Editing an antibody Fv against the endoribonuclease YoeB

We begin with an antibody Fv, a VH and a VL domain, modeled against the endoribonuclease YoeB from Lachnospiraceae. Every structure here is computed, and every verdict on binding is a prediction drawn from a modeled interface, with nothing measured.

The target sequence: MRNLMWQSDAWQEYLEFQSNKTMLKRINLLLKDVMRNGYDASYGKVELLKGDFTGYASIRIDQKNRIIFEADESMVVVIQCGNHYKDH

The starting design: VH: EVQLVESGGGLVRPGRSLRLSCTVSGFDFSYNHMSWVRQAPGKGLEWISFIRTKMGGGTKEYAASVKGRFTISRDDSKNIAYLQMNSLKTEDTAVYYCTRRIFKIGEEGGESILDVWGQGTTVTVSS VL: DIQMTQSPSSLSASVGDRVTITCRTSQDISTRLAWYQQKPGKAPKLLIFDASSLQTGVPSRFSGSGSGTVFTLTISSLQPEDFAAYYCQQSDGNTLTFGQGTRLEIK

Folding the sequences together gives this model.
């Protein structure tokens, strides 16, 4: 199982879910899957990013919320956790 | 406690070389991307170079104004980023800032921001 | 490269004033715009990213808005420490481009 590292902004975004236990539980399940399987995680849909962001991947939390991460054999680095799309 | 400290600036003649160093403390350097930004006297900010982490493939990028003359590198064991500046020109005279580069990814693409800055080191290229 | 034009180039204002600085881009960049503050002799400091998202530790009197090609930075009640230069920055792809800057001076 890989270690988990949070970019500071991603950690602050993760903390925003403290009062939403259903969402927090889902996020923790997705993170556990990524820590175990990296880009081969199967519980959420992993989408590899392209172009200038090659190496990053996105996992869907729900309609609006994503986890954005990069991984190797030993580490998962989370750079975003939450809603980064301004719908409207 | 988070610190980026640039060094290696000075006065050099055109055509010469100079290497800048950026010593990093207060965060895990090996898992963070780095950039260099310069500011000519009395002028605005110009991004000049970028290096990804080893995890990100160590990818390097350069502004057109410096491509082929400047080389960015990093030594993760020492927590130091470098900027090798060759074939210096008078228009390279500036304060050089080392910065931490963070990606912010959205549904329709993404952006980069520079969230931590050093205090800068001055390079003067003059006859 | 995407051209970035700030207006005004400089402005004078008094403590307590509401000020607005505009950044115009030569191409549609959606909301991929950041704002920085730079005091004389100091490094720049990130204020806003994604057009309107406030960086941690930045006072709530700062706000950003806009999308596409026109963006604004607003200071709702100017404080003495806000007299500085302000820069917009676009980040579409690997290339970063800064506006030419706006100098905010005390009246």
């Amino acid at each position: 199982m890989r270690n988990l590292m949070w970019q500071s902004d991603a950690w602050q975004e993760y903390l925003e879910f403290q009062s939403n236990k259903t969402m927090l539980k889902r996020i923790n399940l997705l993170l556990k899957d990524v820590m175990r399987n990296g880009y081969d995680a199967s519980y959420g849909k992993v989408e590899l990013l392209k172009g200038d962001f090659t190496g990053y991947a996105s996992i869907r939390i729900d309609q609006k919320n994503r986890i954005i991460f990069e991984a190797d054999e030993s580490m998962v680095v989370v750079i975003q956790c939450g809603n980064h799309y301004k719908d409207h | 406690e988070v610190q980026l400290v640039e060094s290696g600036g000075g006065l050099v003649r055109p055509g010469r070389s100079l290497r800048l160093s950026c010593t990093v403390s207060g965060f895990d350097f090996s898992y963070n991307h780095m950039s260099w930004v310069r500011q000519a006297p009395g002028k605005g900010l110009e991004w000049i170079s970028f290096i990804r982490t080893k995890m990100g493939g160590g990818t390097k990028e350069y502004a057109a104004s410096v491509k082929g003359r400047f080389t960015i590198s990093r030594d993760d064991s020492k927590n130091i980023a470098y900027l090798q500046m060759n074939s210096l020109k008078t228009e390279d005279t500036a304060v050089y800032y080392c910065t931490r580069r963070i990606f912010k990814i959205g549904e329709e693409g993404g952006e980069s921001i520079l969230d931590v800055w050093g205090q800068g080191t001055t390079v003067t290229v003059s006859s | 490269d995407i051209q970035m034009t700030q207006s005004p180039s400089s402005l004078s204002a008094s403590v307590g004033d509401r000020v607005t600085i505009t950044c115009r881009t030569s191409q549609d960049i959606s909301t991929r715009l950041a704002w920085y503050q730079q005091k004389p002799g100091k490094a720049p400091k990130l204020l806003i990213f994604d057009a309107s998202s406030l960086q941690t530790g930045v006072p709530s009197r700062f706000s950003g808005s806009g999308s596409g090609t026109v963006f604004t930075l607003t200071i709702s009640s100017l404080q003495p420490e806000d007299f500085a230069a302000y820069y917009c920055q676009q980040s579409d792809g690997n290339t970063l481009t800064f506006g030419q800057g706006t100098r905010l001076e005390i009246k």

Numbering runs sequentially along each chain, and binder residues are marked VH or VL. In CDR-H1, VH D28 and VH Y31 lie against target M5, the tyrosine also covering M75 and V77 and making a backbone hydrogen bond to Q7. VH H33 hydrogen-bonds to target Y56. In CDR-H2, VH R52 bonds to the backbone of target D52 and T54, while VH M55 lies across the target's strands.

From CDR-H3, VH F103 and VH I105 meet a hydrophobic patch around target F53, and VH K104 pairs with target D9. The light chain reaches target D52 and K86. We compare each new design with the best so far, the working design.

Design 1. VH R52V is predicted to diminish binding sharply. The arginine in CDR-H2 donates hydrogen bonds to the backbone of target D52 and T54, and with valine the Fv finds no reliable placement. A short, nonpolar side chain cannot make those bonds, which is the likely trouble.

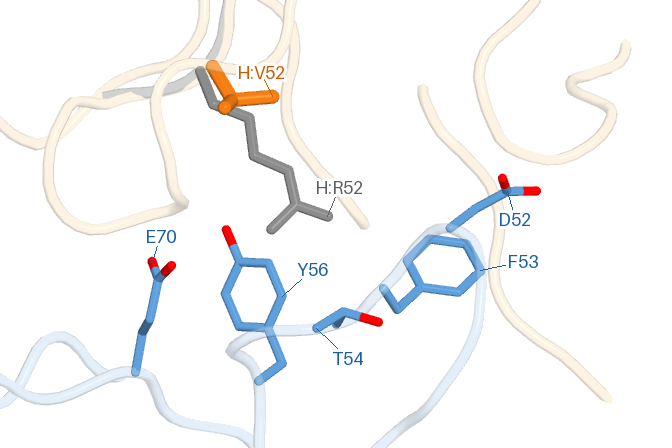
VH R52V laid onto the earlier pose near target D52, T54 and E70, with the old side chain gray, the new one orange and target residues blue. Here and below, any dashes link polar atoms that lie close in one sampled model; the text counts only contacts that most of the models share.

Design 2. VH R100Y/E108M gives a much poorer predicted binder. These CDR-H3 residues only graze the target, at S8 and Y85 respectively, yet without them the complex cannot be modeled with confidence. Such light contacts do not explain the loss. The two charges may help shape the loop, but we cannot say which edit is responsible.

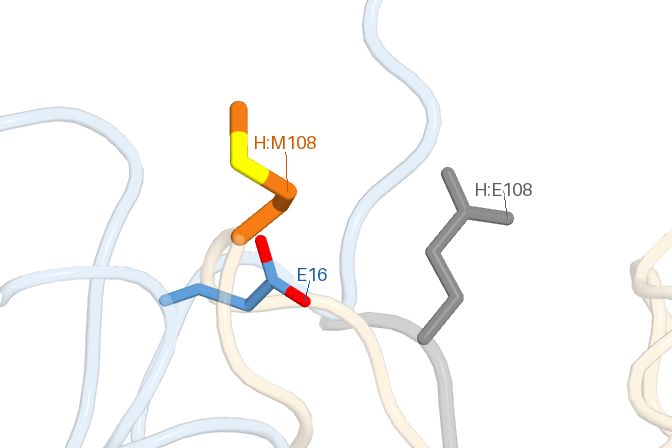
VH E108M laid onto the earlier pose, with target E16.

Design 3. With VH R52L, we have a far poorer predicted binder, again with no dependable pose. Leucine is longer than valine but equally unable to bond to the target's backbone. Together they suggest that hydrophobic bulk cannot stand in for arginine's long reach and polar tip.

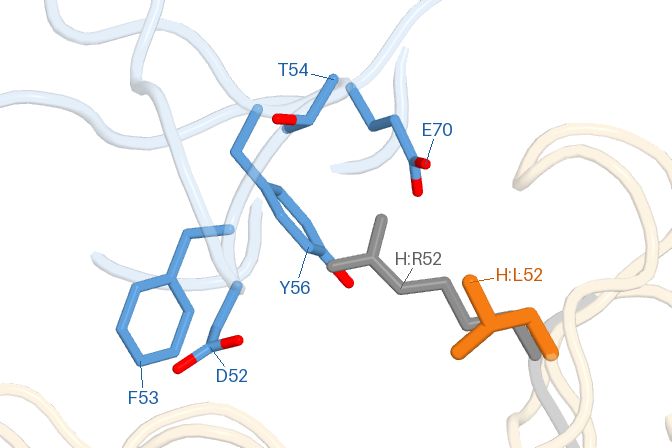
VH R52L laid onto the earlier pose, near target D52, T54 and E70.

Design 4. VH G106N with VL G93K is predicted to boost binding, and this becomes the working design. The CDR-H3 asparagine brushes target H84 and Y85, as the glycine did. In CDR-L3, the lysine turns a faint contact with target D52 into a hydrogen bond through its own backbone. Meanwhile VL N94 loses one of its bonds to D52, and VH Y31 its bond to target Q7. A positive charge near an aspartate may help, as may replacing flexible glycines, but neither edit is tested alone.

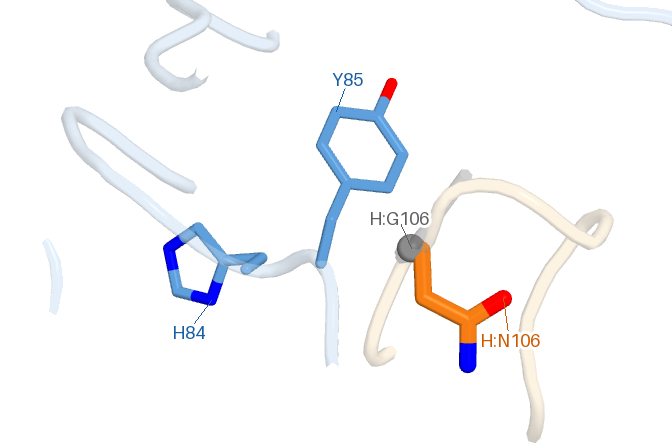
VH G106N beside target H84 and Y85.

Design 5. VH E107G with VL A51S leaves predicted binding about the same, so we keep neither. The CDR-H3 glutamate rests against target Y85, whereas glycine only skims H84 and Y85. VL position 51, in CDR-L2, has no lasting contact either way. The bond from VL K93 to target D52 also goes, so both it and the glutamate's packing seem dispensable here.

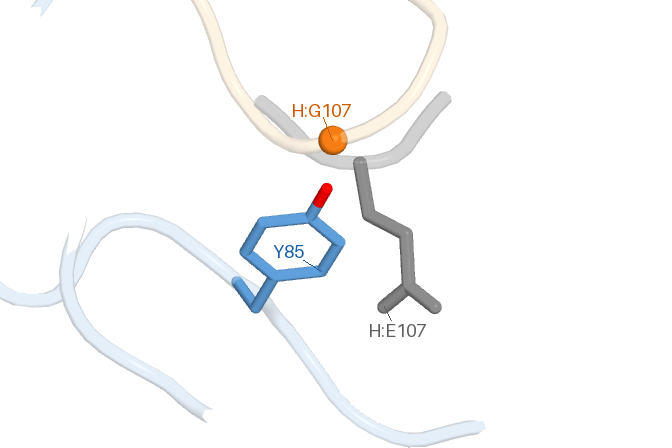
VH E107G beside target Y85.

Design 6. VH G109A makes a poorer predicted binder. The glycine lightly touches target F53, and the alanine makes no consistent contact. Both VH R52 and VL K93 lose their bonds to target D52. Glycine allows backbone angles that other residues resist, so even a methyl group may shift this CDR-H3 loop.

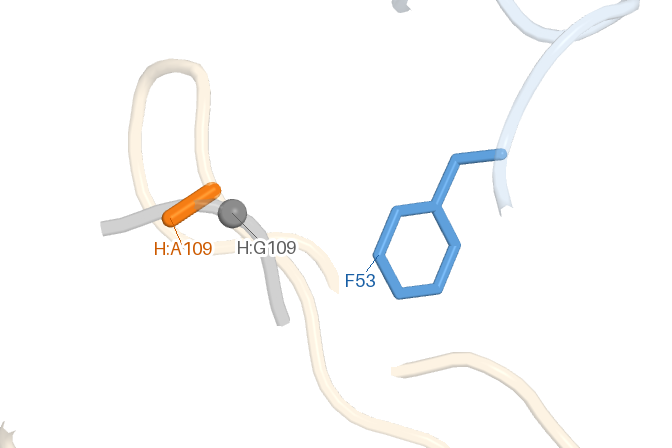
VH G109A near target F53.

Design 7. VH H33V is predicted to diminish binding greatly. The CDR-H1 histidine hydrogen-bonds to target Y56, while valine hardly reaches it, and VH R52 also lets go of target D52. The tyrosine's hydroxyl appears to need a polar partner, which valine cannot supply.

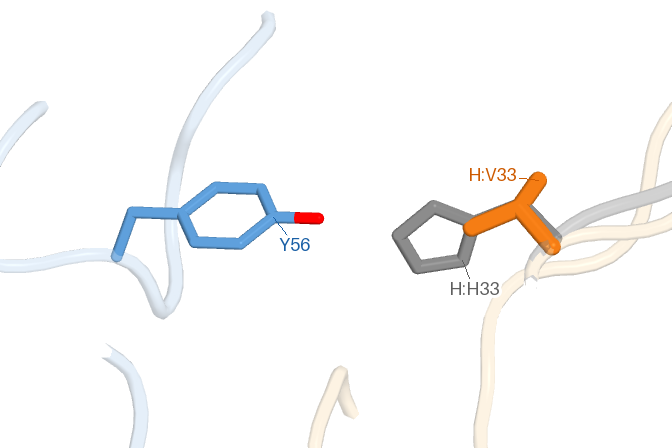
VH H33V beside target Y56.

Design 8. A much poorer predicted binder results from VH K104V. The CDR-H3 lysine forms a salt bridge with target D9; valine merely brushes Q80 and H84. The bonds from VH R52 and VL K93 to target D52 disappear too. The lysine may matter all the more because, in the starting model, D9 lies close to another negative charge, VH D115.

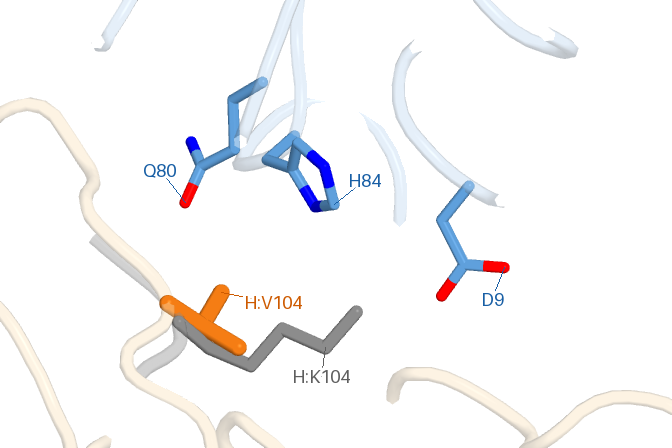
VH K104V with target D9, Q80 and H84.

Design 9. VH I105T is a poorer predicted binder. From CDR-H3, isoleucine fits against target L49, F53, I68 and Q80. Threonine keeps the first two and the backbone hydrogen bond to Q80, but no longer packs against I68 or Q80. VH E107 also leaves target Y85, and VH R52 and VL K93 lose their bonds to target D52. Though both side chains are beta-branched, threonine is probably too small and polar for this patch.

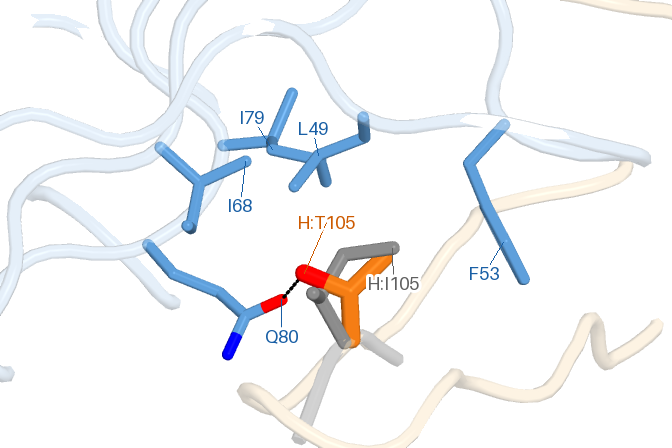
VH I105T among target L49, F53, I68 and Q80.

Design 10. VH E111Q is predicted to boost binding, and we carry it into the working design. Glutamate and glutamine alike only graze target F53 from CDR-H3, so the contacts offer no explanation. The edit keeps the shape and removes a negative charge, which may suit a target face bearing D52 and E70.

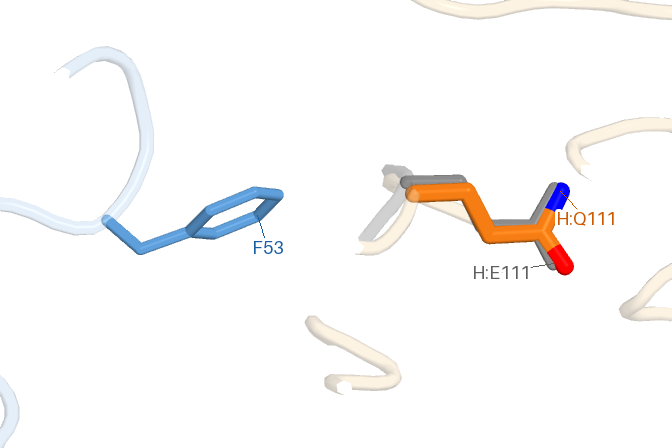
VH E111Q near target F53.

Design 11. VH D28R/G109P gives a far poorer predicted binder. The arginine lies against target M5 as the aspartate did, and proline grazes target F53 as glycine did. The changes are elsewhere in CDR-H3: VH I105 trades its packing on target I68 and Q80 for Y56, and VH E107 comes off target Y85. A loop distorted by proline would fit the result with alanine at this position, though the arginine may share the blame.

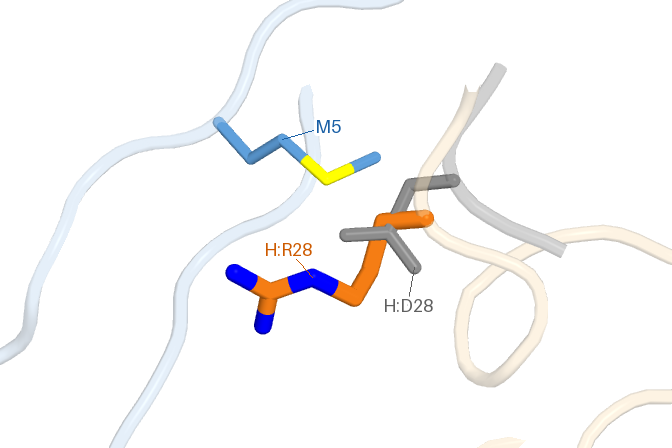
VH D28R beside target M5.

Design 12. VH F103S with VL D92H is predicted to diminish binding. The CDR-H3 serine still contacts target F53 and Y56, and adds a hydrogen bond to Y56. In CDR-L3, histidine gives up the aspartate's faint contact with target D52. VH Y31 regains its bond to target Q7, while VL K93 loses its bond to D52. The new bonds may not repay the loss of an aromatic ring, but this design cannot separate the edits.

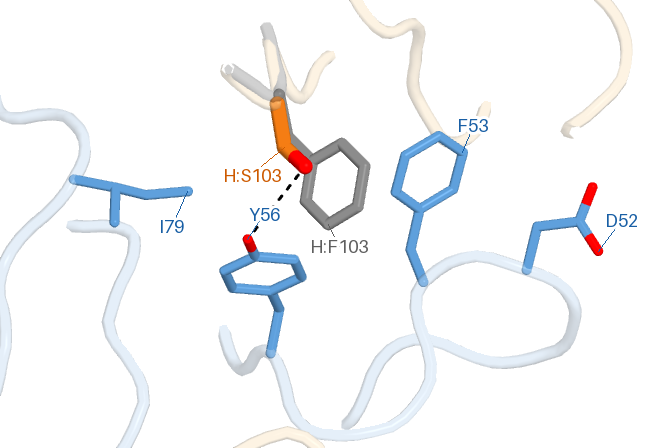
VH F103S with target D52, F53 and Y56.

Design 13. VH I102K is a better predicted binder and takes over as the working design. Isoleucine in CDR-H3 packs against target Q7, and lysine makes only slight contact with it. VH Y31 recovers its backbone bond to Q7, while VH R52 loses a salt bridge it has in the preceding working design, to target E70. Lysine may suit this polar spot near target D9, although it forms no salt bridge in the model.

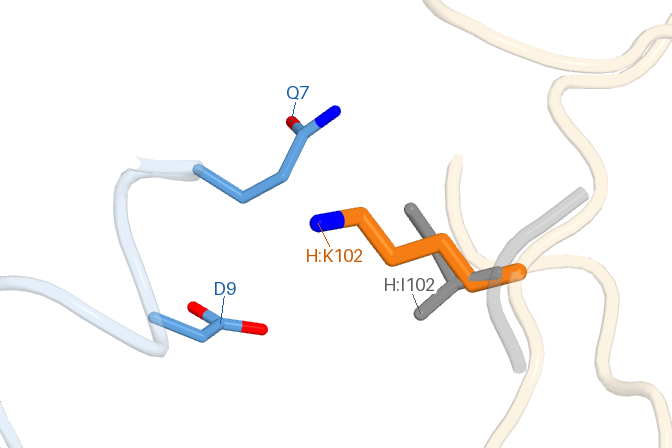
VH I102K near target Q7 and D9.

Design 14. With VH M55R, we get a poorer predicted binder. The CDR-H2 methionine spreads over target E70, A71, D72, M75 and V77. Arginine forms salt bridges with E70 and D72 but packs only against M75. Exposed salt bridges compete with water, and here they seem worth less than methionine's broad nonpolar contact.

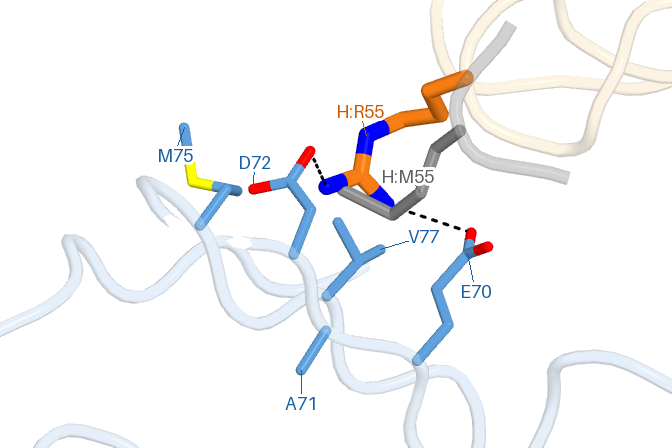
VH M55R with target E70, A71, D72, M75 and V77.

Design 15. VL R32F makes little difference to predicted binding and is set aside. Neither side chain holds a contact with the target from this CDR-L1 position, which probably explains the tolerance. VH I105 loses its packing against target Q80, at no evident cost.

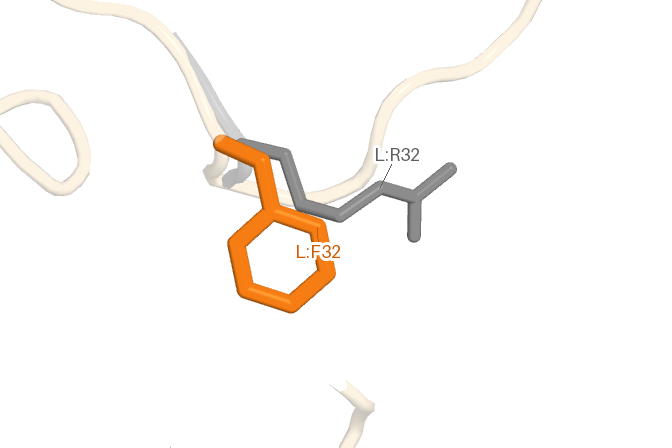
VL R32F, with no target residue close enough to be drawn.

Design 16. VH N32Q/R52Q is predicted to diminish binding steeply. At VH position 32, in CDR-H1, both amides just touch target Q7. At VH position 52, glutamine loses the bond to the backbone of target T54 and finds no replacement. The edits are not separated, but alongside valine and leucine this suggests that polarity alone is insufficient, and that arginine's length and charge matter.

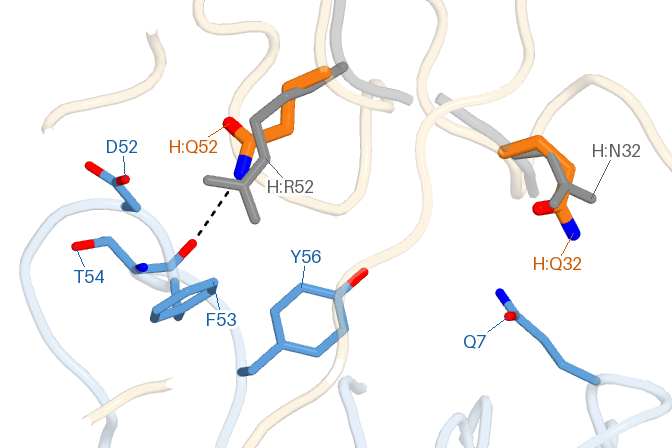
VH N32Q/R52Q with target Q7, D52, T54 and Y56.

Design 17. VH F103S, now alone, is a much poorer predicted binder. Serine remains against target F53 and Y56, this time without a hydrogen bond. The partners are the same, but serine offers them far less surface than a phenyl ring, which plausibly explains the losses both here and in design 12.

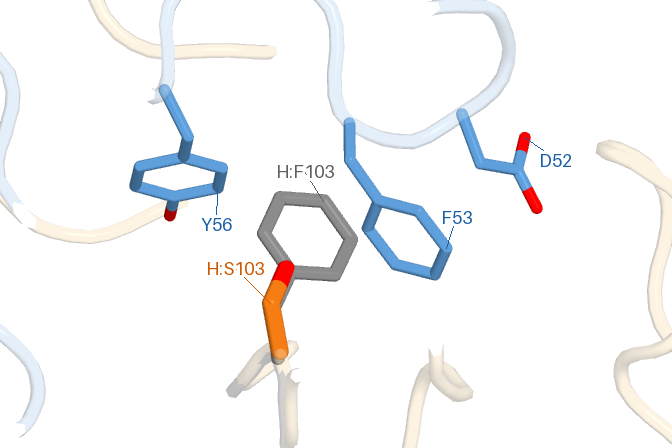
VH F103S with target D52, F53 and Y56.

Design 18. Predicted binding is essentially unchanged by VH N106S/E107G, and the working design stands. The glutamate packs against target Y85 and K86 and bonds to the K86 backbone. In place of those contacts, both serine and glycine hydrogen-bond to the backbone of target H84. This stretch of CDR-H3 seems to have more than one comparable way to meet the target's loop.

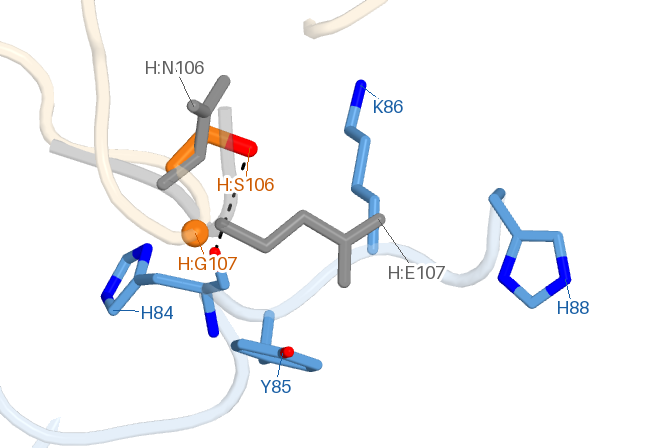
VH N106S/E107G with target H84, Y85, K86 and H88.

The best overall is design 13, which carries VH I102K/G106N/E111Q and VL G93K. It is a far better predicted binder than the start, and its interface is modeled with confidence.

Its sequence: VH: EVQLVESGGGLVRPGRSLRLSCTVSGFDFSYNHMSWVRQAPGKGLEWISFIRTKMGGGTKEYAASVKGRFTISRDDSKNIAYLQMNSLKTEDTAVYYCTRRKFKINEEGGQSILDVWGQGTTVTVSS VL: DIQMTQSPSSLSASVGDRVTITCRTSQDISTRLAWYQQKPGKAPKLLIFDASSLQTGVPSRFSGSGSGTVFTLTISSLQPEDFAAYYCQQSDKNTLTFGQGTRLEIK

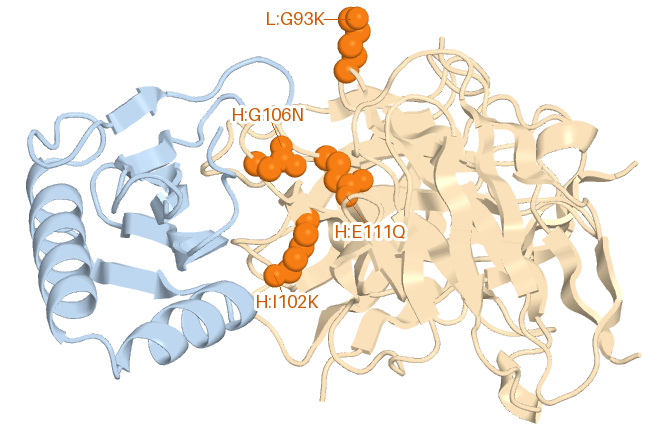
The final complex, with the target pale blue, the binder pale orange and side chains that differ from the start as orange spheres.

So what does this target want? The predictions favor an aromatic ring at VH 103 against target F53 and Y56, and a full-sized aliphatic side chain at VH 105 against L49, F53 and I68. They favor methionine at VH 55, which shares target M75 and V77 with VH Y31. Around these sit specific polar partners: VH R52 for the backbone of target T54, VH H33 for Y56 and VH K104 for D9. VL K93 and VL N94 hold target D52 through their backbones.

The predicted gains come at lightly contacting positions, from polar or positive side chains and the removal of a negative charge, while VH 106 and 107 appear forgiving. The predictions argue against shrinking the hydrophobic anchors, replacing the polar partners with nonpolar residues, disturbing VH G109, or trading broad packing for salt bridges.